# Reading an Acidic Helical Surface: A Nanobody Against an IDEAL Domain Protein

Arg58 is the odd one out. It sits in a loop of the target, the only basic residue in a site crowded with acids: Glu41, Glu48, Asp52, Asp56, Glu68 and Glu74. Between those charges lie greasy patches built from Ile44, Ile51, Leu55, Phe63 and Leu70. All of these except Arg58 lie on helices. A binder here has to answer negative charge, cover hydrophobic surface and deal with one lone positive charge.

The target is an IDEAL domain-containing protein from Savagea, and the sequence shown may be one domain of it. The binder is a nanobody, and residues in both chains are counted sequentially along the sequences shown, not by an antibody numbering scheme.

Target: MENKYFYKQLPTTAQRQFQEETNQLLSDIYTDLFLQSVHQEQTIARIERLIDQALDDRDVEAFQQYSELLGTLEKE

Starting nanobody: QVQLVESGGGLVQPGGRLRLSCAASGFRYRIHIMQWYRQSPGTERELVAAIYGESGNTDYGDSVKGRFTISRDNAKTTVYLEMNSLKPEDTATYYCSADRAANQYWGRGTQVTVSS

Modelled complex:
Amino acid sequence: MENKYFYKQLPTTAQRQFQEETNQLLSDIYTDLFLQSVHQEQTIARIERLIDQALDDRDVEAFQQYSELLGTLEKE
Amino acid sequence: QVQLVESGGGLVQPGGRLRLSCAASGFRYRIHIMQWYRQSPGTERELVAAIYGESGNTDYGDSVKGRFTISRDNAKTTVYLEMNSLKPEDTATYYCSADRAANQYWGRGTQVTVSS
């Protein structure tokens, strides 16, 4: 059985509005995923600077703490 | 997948020189610490040299200080060990190690033999 309903009418005002709202939601979701990715990269860079400072200071405890945090973050 | 590959080992006479290389691949992000270790049969694995941090600070084992130099390329994915004034006591398998985000990775090692 072919899926014939799917398509042959001009959209009503409500169908057009729903399509526009759906397209906006998808755009918002993609924007949010992109911003999450940028935020994670920025967080990684900040932790890397803390790791570099701990290494320069020979602070073993801080290095271990930040490295474990970074490992958890990179697995998400 | 993360991989470390050592090269440059071989047979050399006492007083000779060798240059070891270790190429790291598969890391998405910067490596925090790169190190050389060595091990002879019947001994514990011993730290030879380390290079670490953005600044490139170095540390050496007491037995190699002044004779060996660790360095790395600009991309910080290849580490080198320049070995000078080699002694029979330097005979060992030399291993490369890399540390990132509380994980430590090891190469398979390269053999250095110092003998007449």

Every structure here is a computed model, and every effect on binding is a computed interface score, not an experiment. Whether any of these designs binds in reality is unknown.

In the starting model, the nanobody's first loop (CDR1) brings Arg28 to target Glu41 and Arg30 to target Asp52 as salt bridges, while Tyr29 contacts Glu41, Ile44 and Glu74. His32 packs against Ile51, and Ile33 against Leu55 and Phe63. In CDR2, Tyr52 and Asp59 both engage Arg58, Ser55 and Asn57 hydrogen-bond to Asp56, and Glu54 lies close to the like-charged Asp52. In CDR3, Arg100 pairs with Glu48 and Glu74, beside two small residues, Ala101 and Ala102. Each step below is compared with the baseline, the best design so far.

## Step 1: Gly53 to His

The swap puts an imidazole side chain on a CDR2 glycine. It is predicted to impair binding, and the baseline stays as it is. Gly53 makes only slight contact with target Asp52 and Leu55, so little is lost directly. The model does not settle on a clear placement for His53, which leaves no new contacts to read. One inference is that the larger side chain is hard to accommodate here.

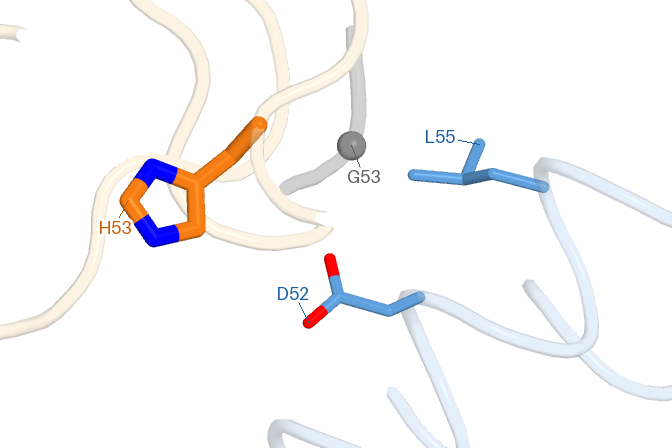
Gly53 to His, with the old side chain in gray, the new one in orange and target residues Asp52 and Leu55 in blue. The close-ups each come from a single predicted structure, whose polar contacts are dashed; the text follows the consensus of the predictions, so the two can differ.

## Step 2: Ala102 to Val

This CDR3 swap adds two methyl groups to a small side chain. It is expected to reduce affinity by a large margin, so the baseline is unchanged. Ala102 packs against target Ser67 and Glu68. Val102 has no reliably modelled position, so its contacts cannot be compared. Valine's extra bulk may be too much for this spot.

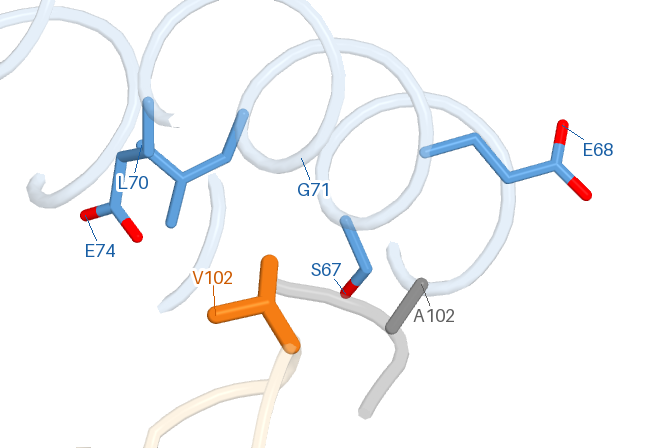
Ala102 to Val, shown with target residues Ser67, Glu68, Leu70, Gly71 and Glu74.

## Step 3: Tyr52 to Pro

Here a CDR2 tyrosine gives way to proline. The variant underperforms the baseline badly in silico and is set aside. Tyr52 packs on target Leu55 and hydrogen-bonds to Arg58, the lone basic residue. Proline has neither an aromatic ring nor a hydroxyl, so it cannot replace those interactions in kind, which probably contributes to the drop. The model gives no dependable position for Pro52.

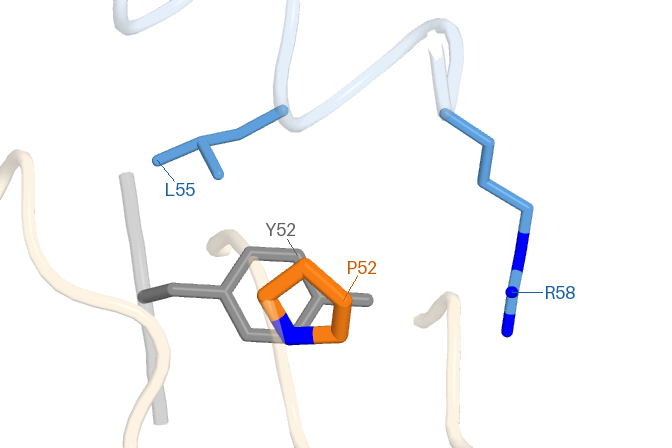
Tyr52 to Pro, shown with target residues Leu55 and Arg58.

## Step 4: Ile33 to Ala

This swap trims a CDR1 isoleucine to a single methyl group. Binding is predicted to be far weaker, and the baseline holds. Ile33 packs against target Leu55 and Phe63, a hydrophobic pair. Alanine offers much less nonpolar surface, a likely reason for the loss, though the model is too unsure of the variant to show what remains.

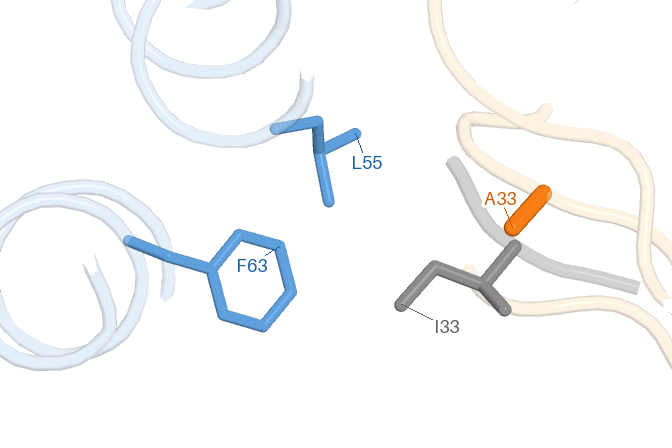
Ile33 to Ala, shown with target residues Leu55 and Phe63.

## Step 5: Ile33 to Trp

The same position now receives a much larger side chain, also on the unchanged baseline. This too is expected to reduce affinity greatly, and it is not carried forward. Trp33 is hydrophobic, as Leu55 and Phe63 would seem to invite, yet no trustworthy placement emerges for it. Taken with the alanine result, this suggests that size matters here as well as greasiness.

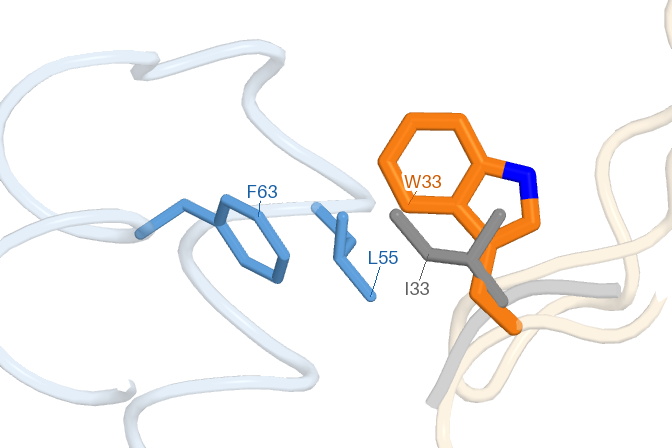
Ile33 to Trp, shown with target residues Leu55 and Phe63.

## Step 6: Arg100 to Tyr

In CDR3, a positive charge is exchanged for an aromatic ring with a hydroxyl. The swap is predicted to improve binding, and the Tyr100 design becomes the baseline.

Arg100 forms salt bridges with target Glu48 and Glu74 and packs on Leu70. Tyr100 keeps only Glu74, through a hydrogen bond and packing. On that count alone, the gain is unexplained. Elsewhere, Tyr29 loses its hydrogen bond to Glu41, but His32 now packs on Phe63, and the backbones of Arg30 and Ala101 hydrogen-bond to Glu48 and Ser67. These changes among the neighbors may account for part of the improvement.

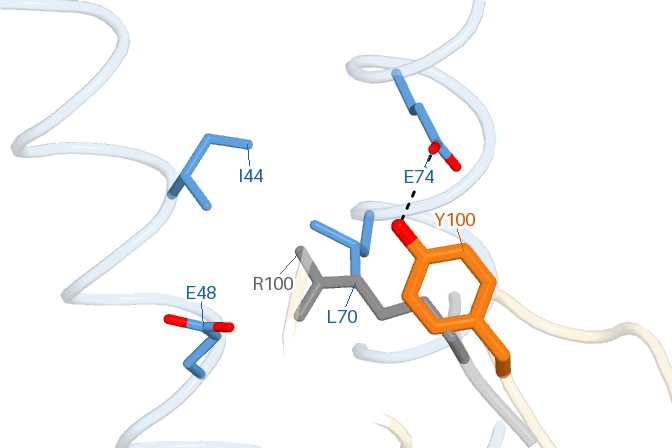
Arg100 to Tyr, shown with target residues Ile44, Glu48, Leu70 and Glu74.

## Step 7: Ala102 to Val, with Tyr100 in place

The valine swap returns, now beside Tyr100. It again underperforms by a wide margin in silico, and the baseline stays. In this context Ala102 packs on target Glu68, and its backbone hydrogen-bonds to Ser67. Val102 once more lacks a clear modelled position. Since the penalty appears with either residue at position 100, the inference that added bulk is poorly tolerated at 102 gains some support.

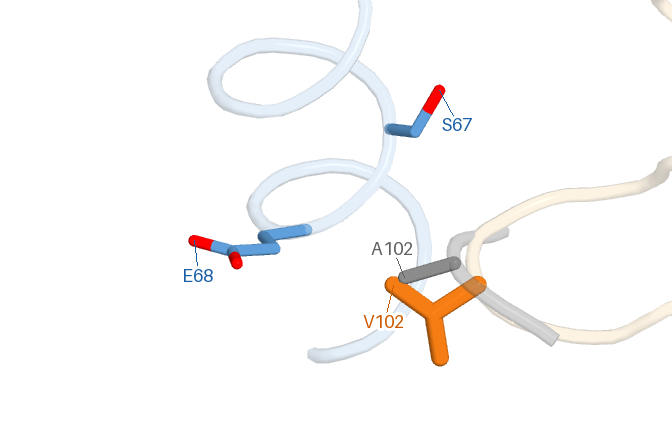
Ala102 to Val, shown with target residues Ser67 and Glu68.

## Step 8: Tyr29 to Arg

This CDR1 swap replaces an aromatic side chain with a positively charged one. It is expected to enhance affinity, and Arg29 joins Tyr100 in the baseline.

Tyr29 packs on target Ile44 and Leu70 in the previous baseline. Arg29 stays against Ile44 and adds salt bridges with Glu41 and Glu48. Opposite charges meeting between two glutamates offer a plausible reason for the gain. Tyr100 now packs on Leu70 as well. In exchange, the backbone hydrogen bonds from Arg30 to Glu48 and from Ala101 and Ala102 to Ser67 disappear.

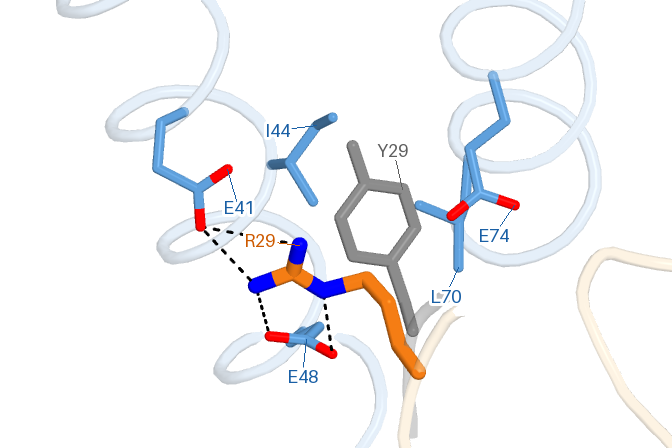
Tyr29 to Arg, shown with target residues Glu41, Ile44, Glu48, Leu70 and Glu74.

## Step 9: His32 to Gly and Ser55 to His

Two swaps arrive together, one in CDR1 and one in CDR2. The pair is predicted to impair binding severely, and neither is kept. His32 packs on target Ile51 and Phe63; Gly32, with no side chain, makes only slight contact with Asp52 and Leu55. His55 keeps the hydrogen bond to Asp56 that Ser55 makes. The visible loss is therefore at position 32, but the two effects are not tested apart.

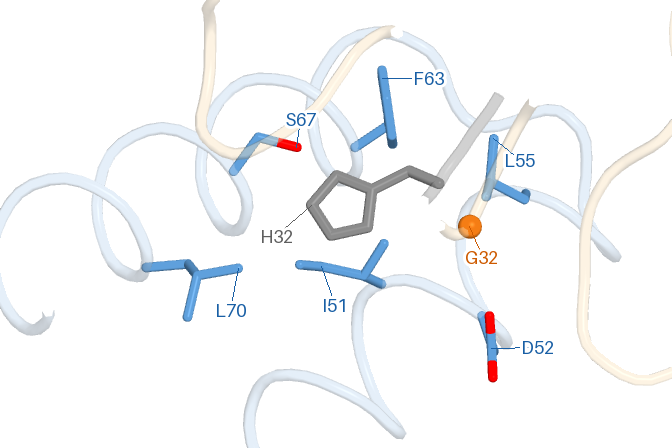
His32 to Gly, shown with target residues Ile51, Asp52, Leu55, Phe63, Ser67 and Leu70.

## Step 10: Arg29 to His and Ile33 to Phe

Both swaps fall in CDR1. Together they do far worse than the baseline in silico, so Arg29 and Ile33 remain. His29 packs on target Ile44 and Glu74 but forms neither of Arg29's salt bridges with Glu41 and Glu48. Phe33 holds on to Phe63 and loses Leu55. His32 shifts from Phe63 toward Glu48 and Asp52, and Tyr100 leaves Leu70. Lost charge pairing and lost hydrophobic contact may both contribute; the step cannot divide the blame.

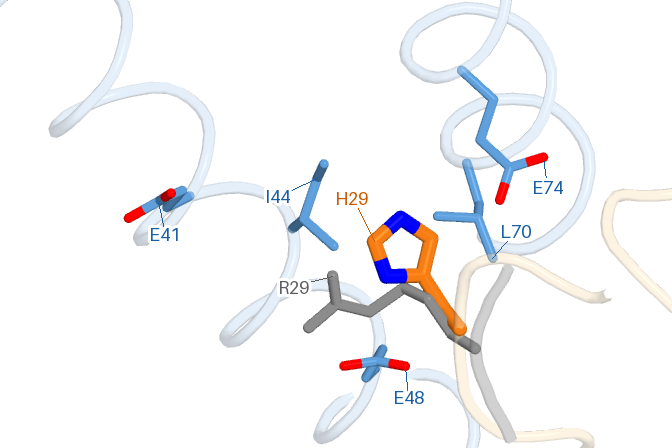
Arg29 to His, shown with target residues Glu41, Ile44, Glu48, Leu70 and Glu74.

## Step 11: Arg29 to Met and Arg30 to Asn

This step removes two neighboring positive charges from CDR1. The predicted loss of binding is large, and the baseline stands. Arg29 pairs with target Glu41 and Glu48, and Arg30 with Asp52. Methionine and asparagine are uncharged, so neither can form a salt bridge with these acids, a likely cause of the drop. The model gives no firm position for either new side chain, and the swaps' shares cannot be separated.

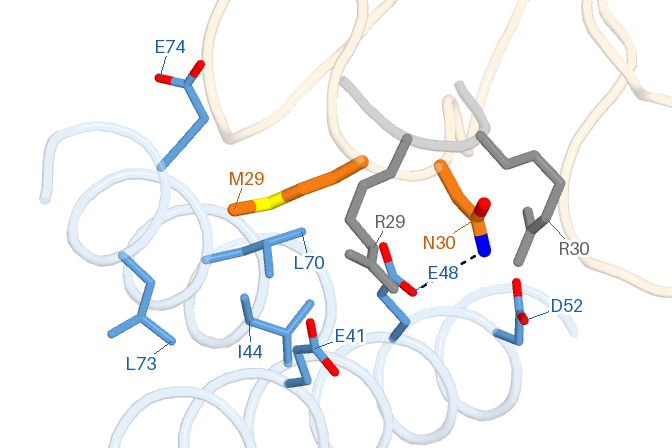
Arg29 to Met and Arg30 to Asn, shown with target residues Glu41, Ile44, Glu48, Asp52, Leu70, Leu73 and Glu74.

## Step 12: Glu54 to Leu and Asn57 to Trp

Two polar CDR2 residues become hydrophobic. The pair outperforms the baseline in silico, and both swaps are carried forward.

Glu54 sits near target Asp52, an unfavorable pairing of like charges. Leu54 removes that clash while keeping the packing on Asp52 and the hydrogen bond from its own backbone. Asn57 hydrogen-bonds to Asp56; Trp57 instead packs on Leu55 and Arg58 and hydrogen-bonds to the backbone of Leu55. The hydrogen bond from Tyr52 and the salt bridge from Asp59, both to Arg58, are lost. Charge relief and added aromatic surface may each help, but the gain belongs to the pair.

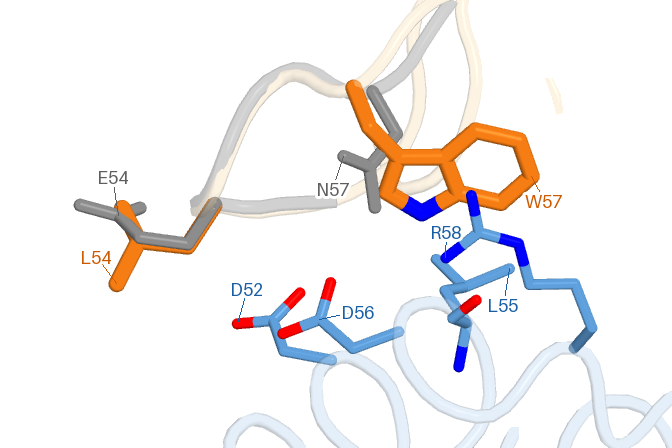
Glu54 to Leu and Asn57 to Trp, shown with target residues Asp52, Leu55, Asp56 and Arg58.

## Step 13: Ile31 to Pro and Asp99 to Ile

One swap is in CDR1, the other in CDR3. Predicted binding is essentially unchanged, and the baseline is retained. Position 31 has no steady target contact before or after. Asp99 only grazes target Phe63, whereas Ile99 packs on it. Arg30 also gains a salt bridge with Glu48, and the backbone of Ala102 a hydrogen bond to Ser67. The contacts do not explain why these additions bring no predicted benefit.

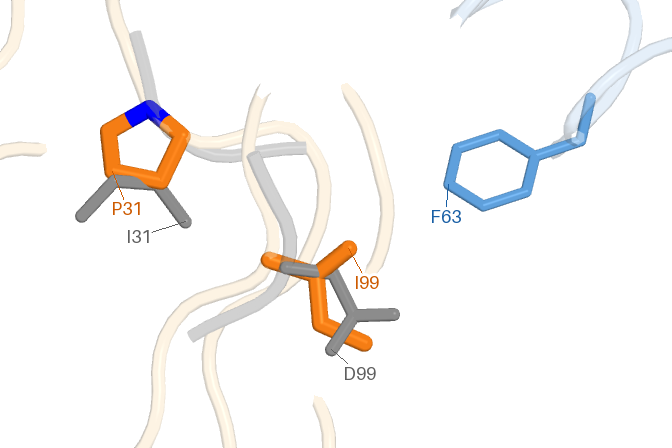
Asp99 to Ile and Ile31 to Pro, shown with target residue Phe63.

## Step 14: Ala101 to Val

This CDR3 swap enlarges the neighbor of Ala102. It is expected to reduce affinity sharply, so Ala101 stays. Val101 actually touches more of the target, packing on Leu70, Gly71 and Glu74 where Ala101 packs on Leu70 alone. Around it, however, Tyr100 loses both its packing on Leu70 and its hydrogen bond to Glu74, and Arg28 no longer packs on Glu74. Arg29 gains contact with Glu74, including a salt bridge. The larger side chain may be crowding out its neighbors.

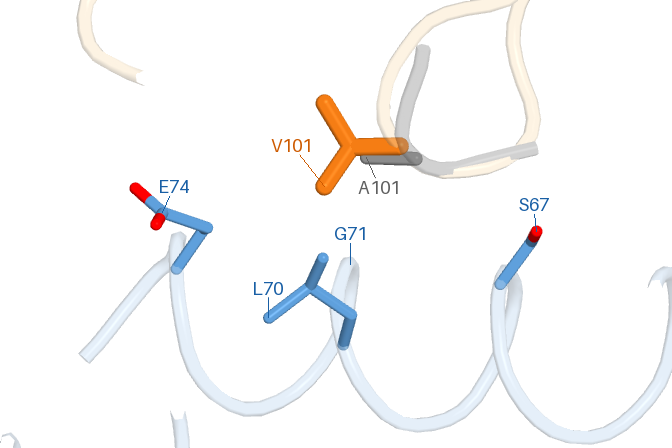
Ala101 to Val, shown with target residues Ser67, Leu70, Gly71 and Glu74.

## Step 15: Arg30 to Thr

A single swap removes the positive charge at CDR1 position 30. Binding is predicted to suffer heavily, and the baseline is kept. Arg30 forms a salt bridge with target Asp52; Thr30 merely brushes Glu48. Being uncharged, threonine cannot restore the salt bridge, which probably explains much of the loss. His32 also leaves Phe63 and Tyr100 leaves Leu70, despite a new salt bridge from Arg29 to Glu74 and new packing of Asp99 on Phe63.

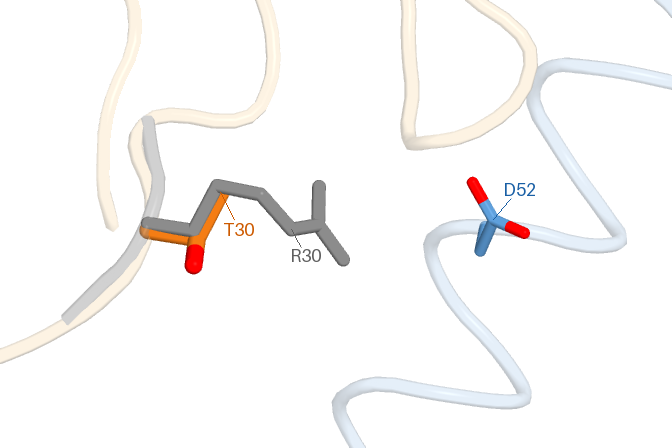
Arg30 to Thr, shown with target residue Asp52.

## Step 16: Leu54 to Arg

The CDR2 leucine introduced earlier is exchanged for a positively charged side chain. The result is a predicted tie, and Leu54 remains in the baseline. Arg54 has the same listed contacts: packing on target Asp52 and a backbone hydrogen bond to it. A salt bridge might be expected from the opposite charges, but the model shows none, which fits the lack of gain.

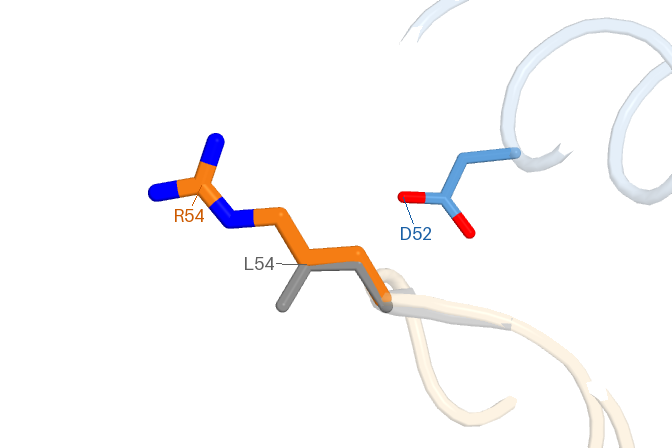
Leu54 to Arg, shown with target residue Asp52.

## Step 17: Arg28 to Tyr and Tyr100 to His

These swaps change one residue in CDR1 and one in CDR3. The pair is predicted to impair binding drastically, and the baseline survives. Arg28 packs on target Glu74 and hydrogen-bonds to its backbone; Tyr28 has no steady contact. His100 keeps Glu74 but loses Leu70, perhaps because its ring offers less nonpolar surface than tyrosine's. His32 also leaves Phe63, and Trp57 leaves Leu55. The two swaps' effects remain entangled.

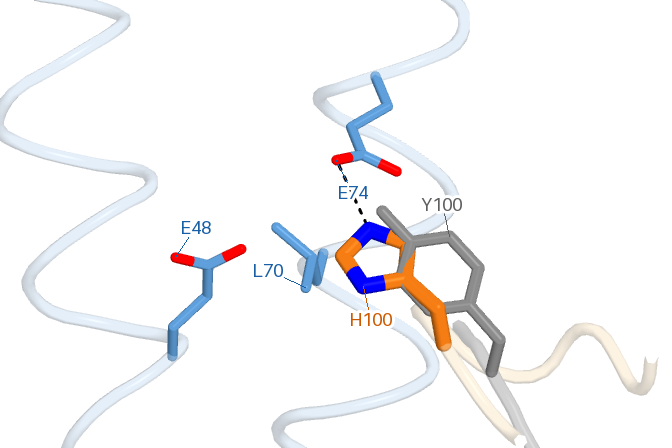
Tyr100 to His, shown with target residues Glu48, Leu70 and Glu74.

## The design that leads

The overall best is the design from step 12, carrying Arg29, Leu54, Trp57 and Tyr100. It is predicted to bind far better than the starting nanobody, through an interface modelled with moderate confidence.

Final nanobody: QVQLVESGGGLVQPGGRLRLSCAASGFRRRIHIMQWYRQSPGTERELVAAIYGLSGWTDYGDSVKGRFTISRDNAKTTVYLEMNSLKPEDTATYYCSADYAANQYWGRGTQVTVSS

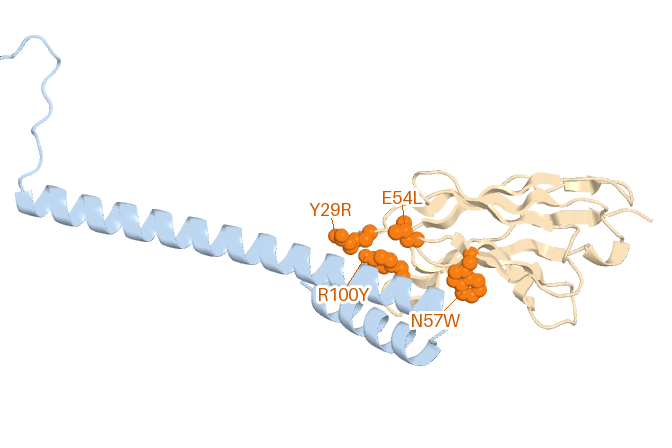
The whole final complex, with the target in pale blue, the binder in pale orange, and the side chains that differ from the start as orange spheres.

## What this target wants from a binder

The predictions favor positive charge in CDR1, facing the target's acids. Arg30 has the clearest case, since threonine alone costs a great deal. Arg29 improves on tyrosine, while histidine and methionine there fare badly only in combination with other swaps. Arg28 contacts Glu74, but its value is not isolated.

Hydrophobic contacts need the right size. Ile33 suits Leu55 and Phe63 better than alanine or tryptophan, and phenylalanine fails in a paired step. His32 covers Ile51 and Phe63, although its importance is likewise inferred from a pair. Tyr52 is far preferable to proline, and Tyr100 improves on arginine, reaching both Leu70 and Glu74 in the final model.

In CDR2, Leu54 and Trp57 help as a pair. Arginine matches leucine at 54, so what seems useful there is avoiding negative charge beside Asp52, though glutamate's own cost is never tested alone. Gly53 is best left small.

The same holds for Ala101 and Ala102, where valine is heavily penalized even when it adds contacts. Positions 31 and 99 appear more permissive, at least for the one pair tried. The broad advice is to match the acids with arginine, cover the greasy patches with side chains that fit, and avoid bulk where the loops run close to the target.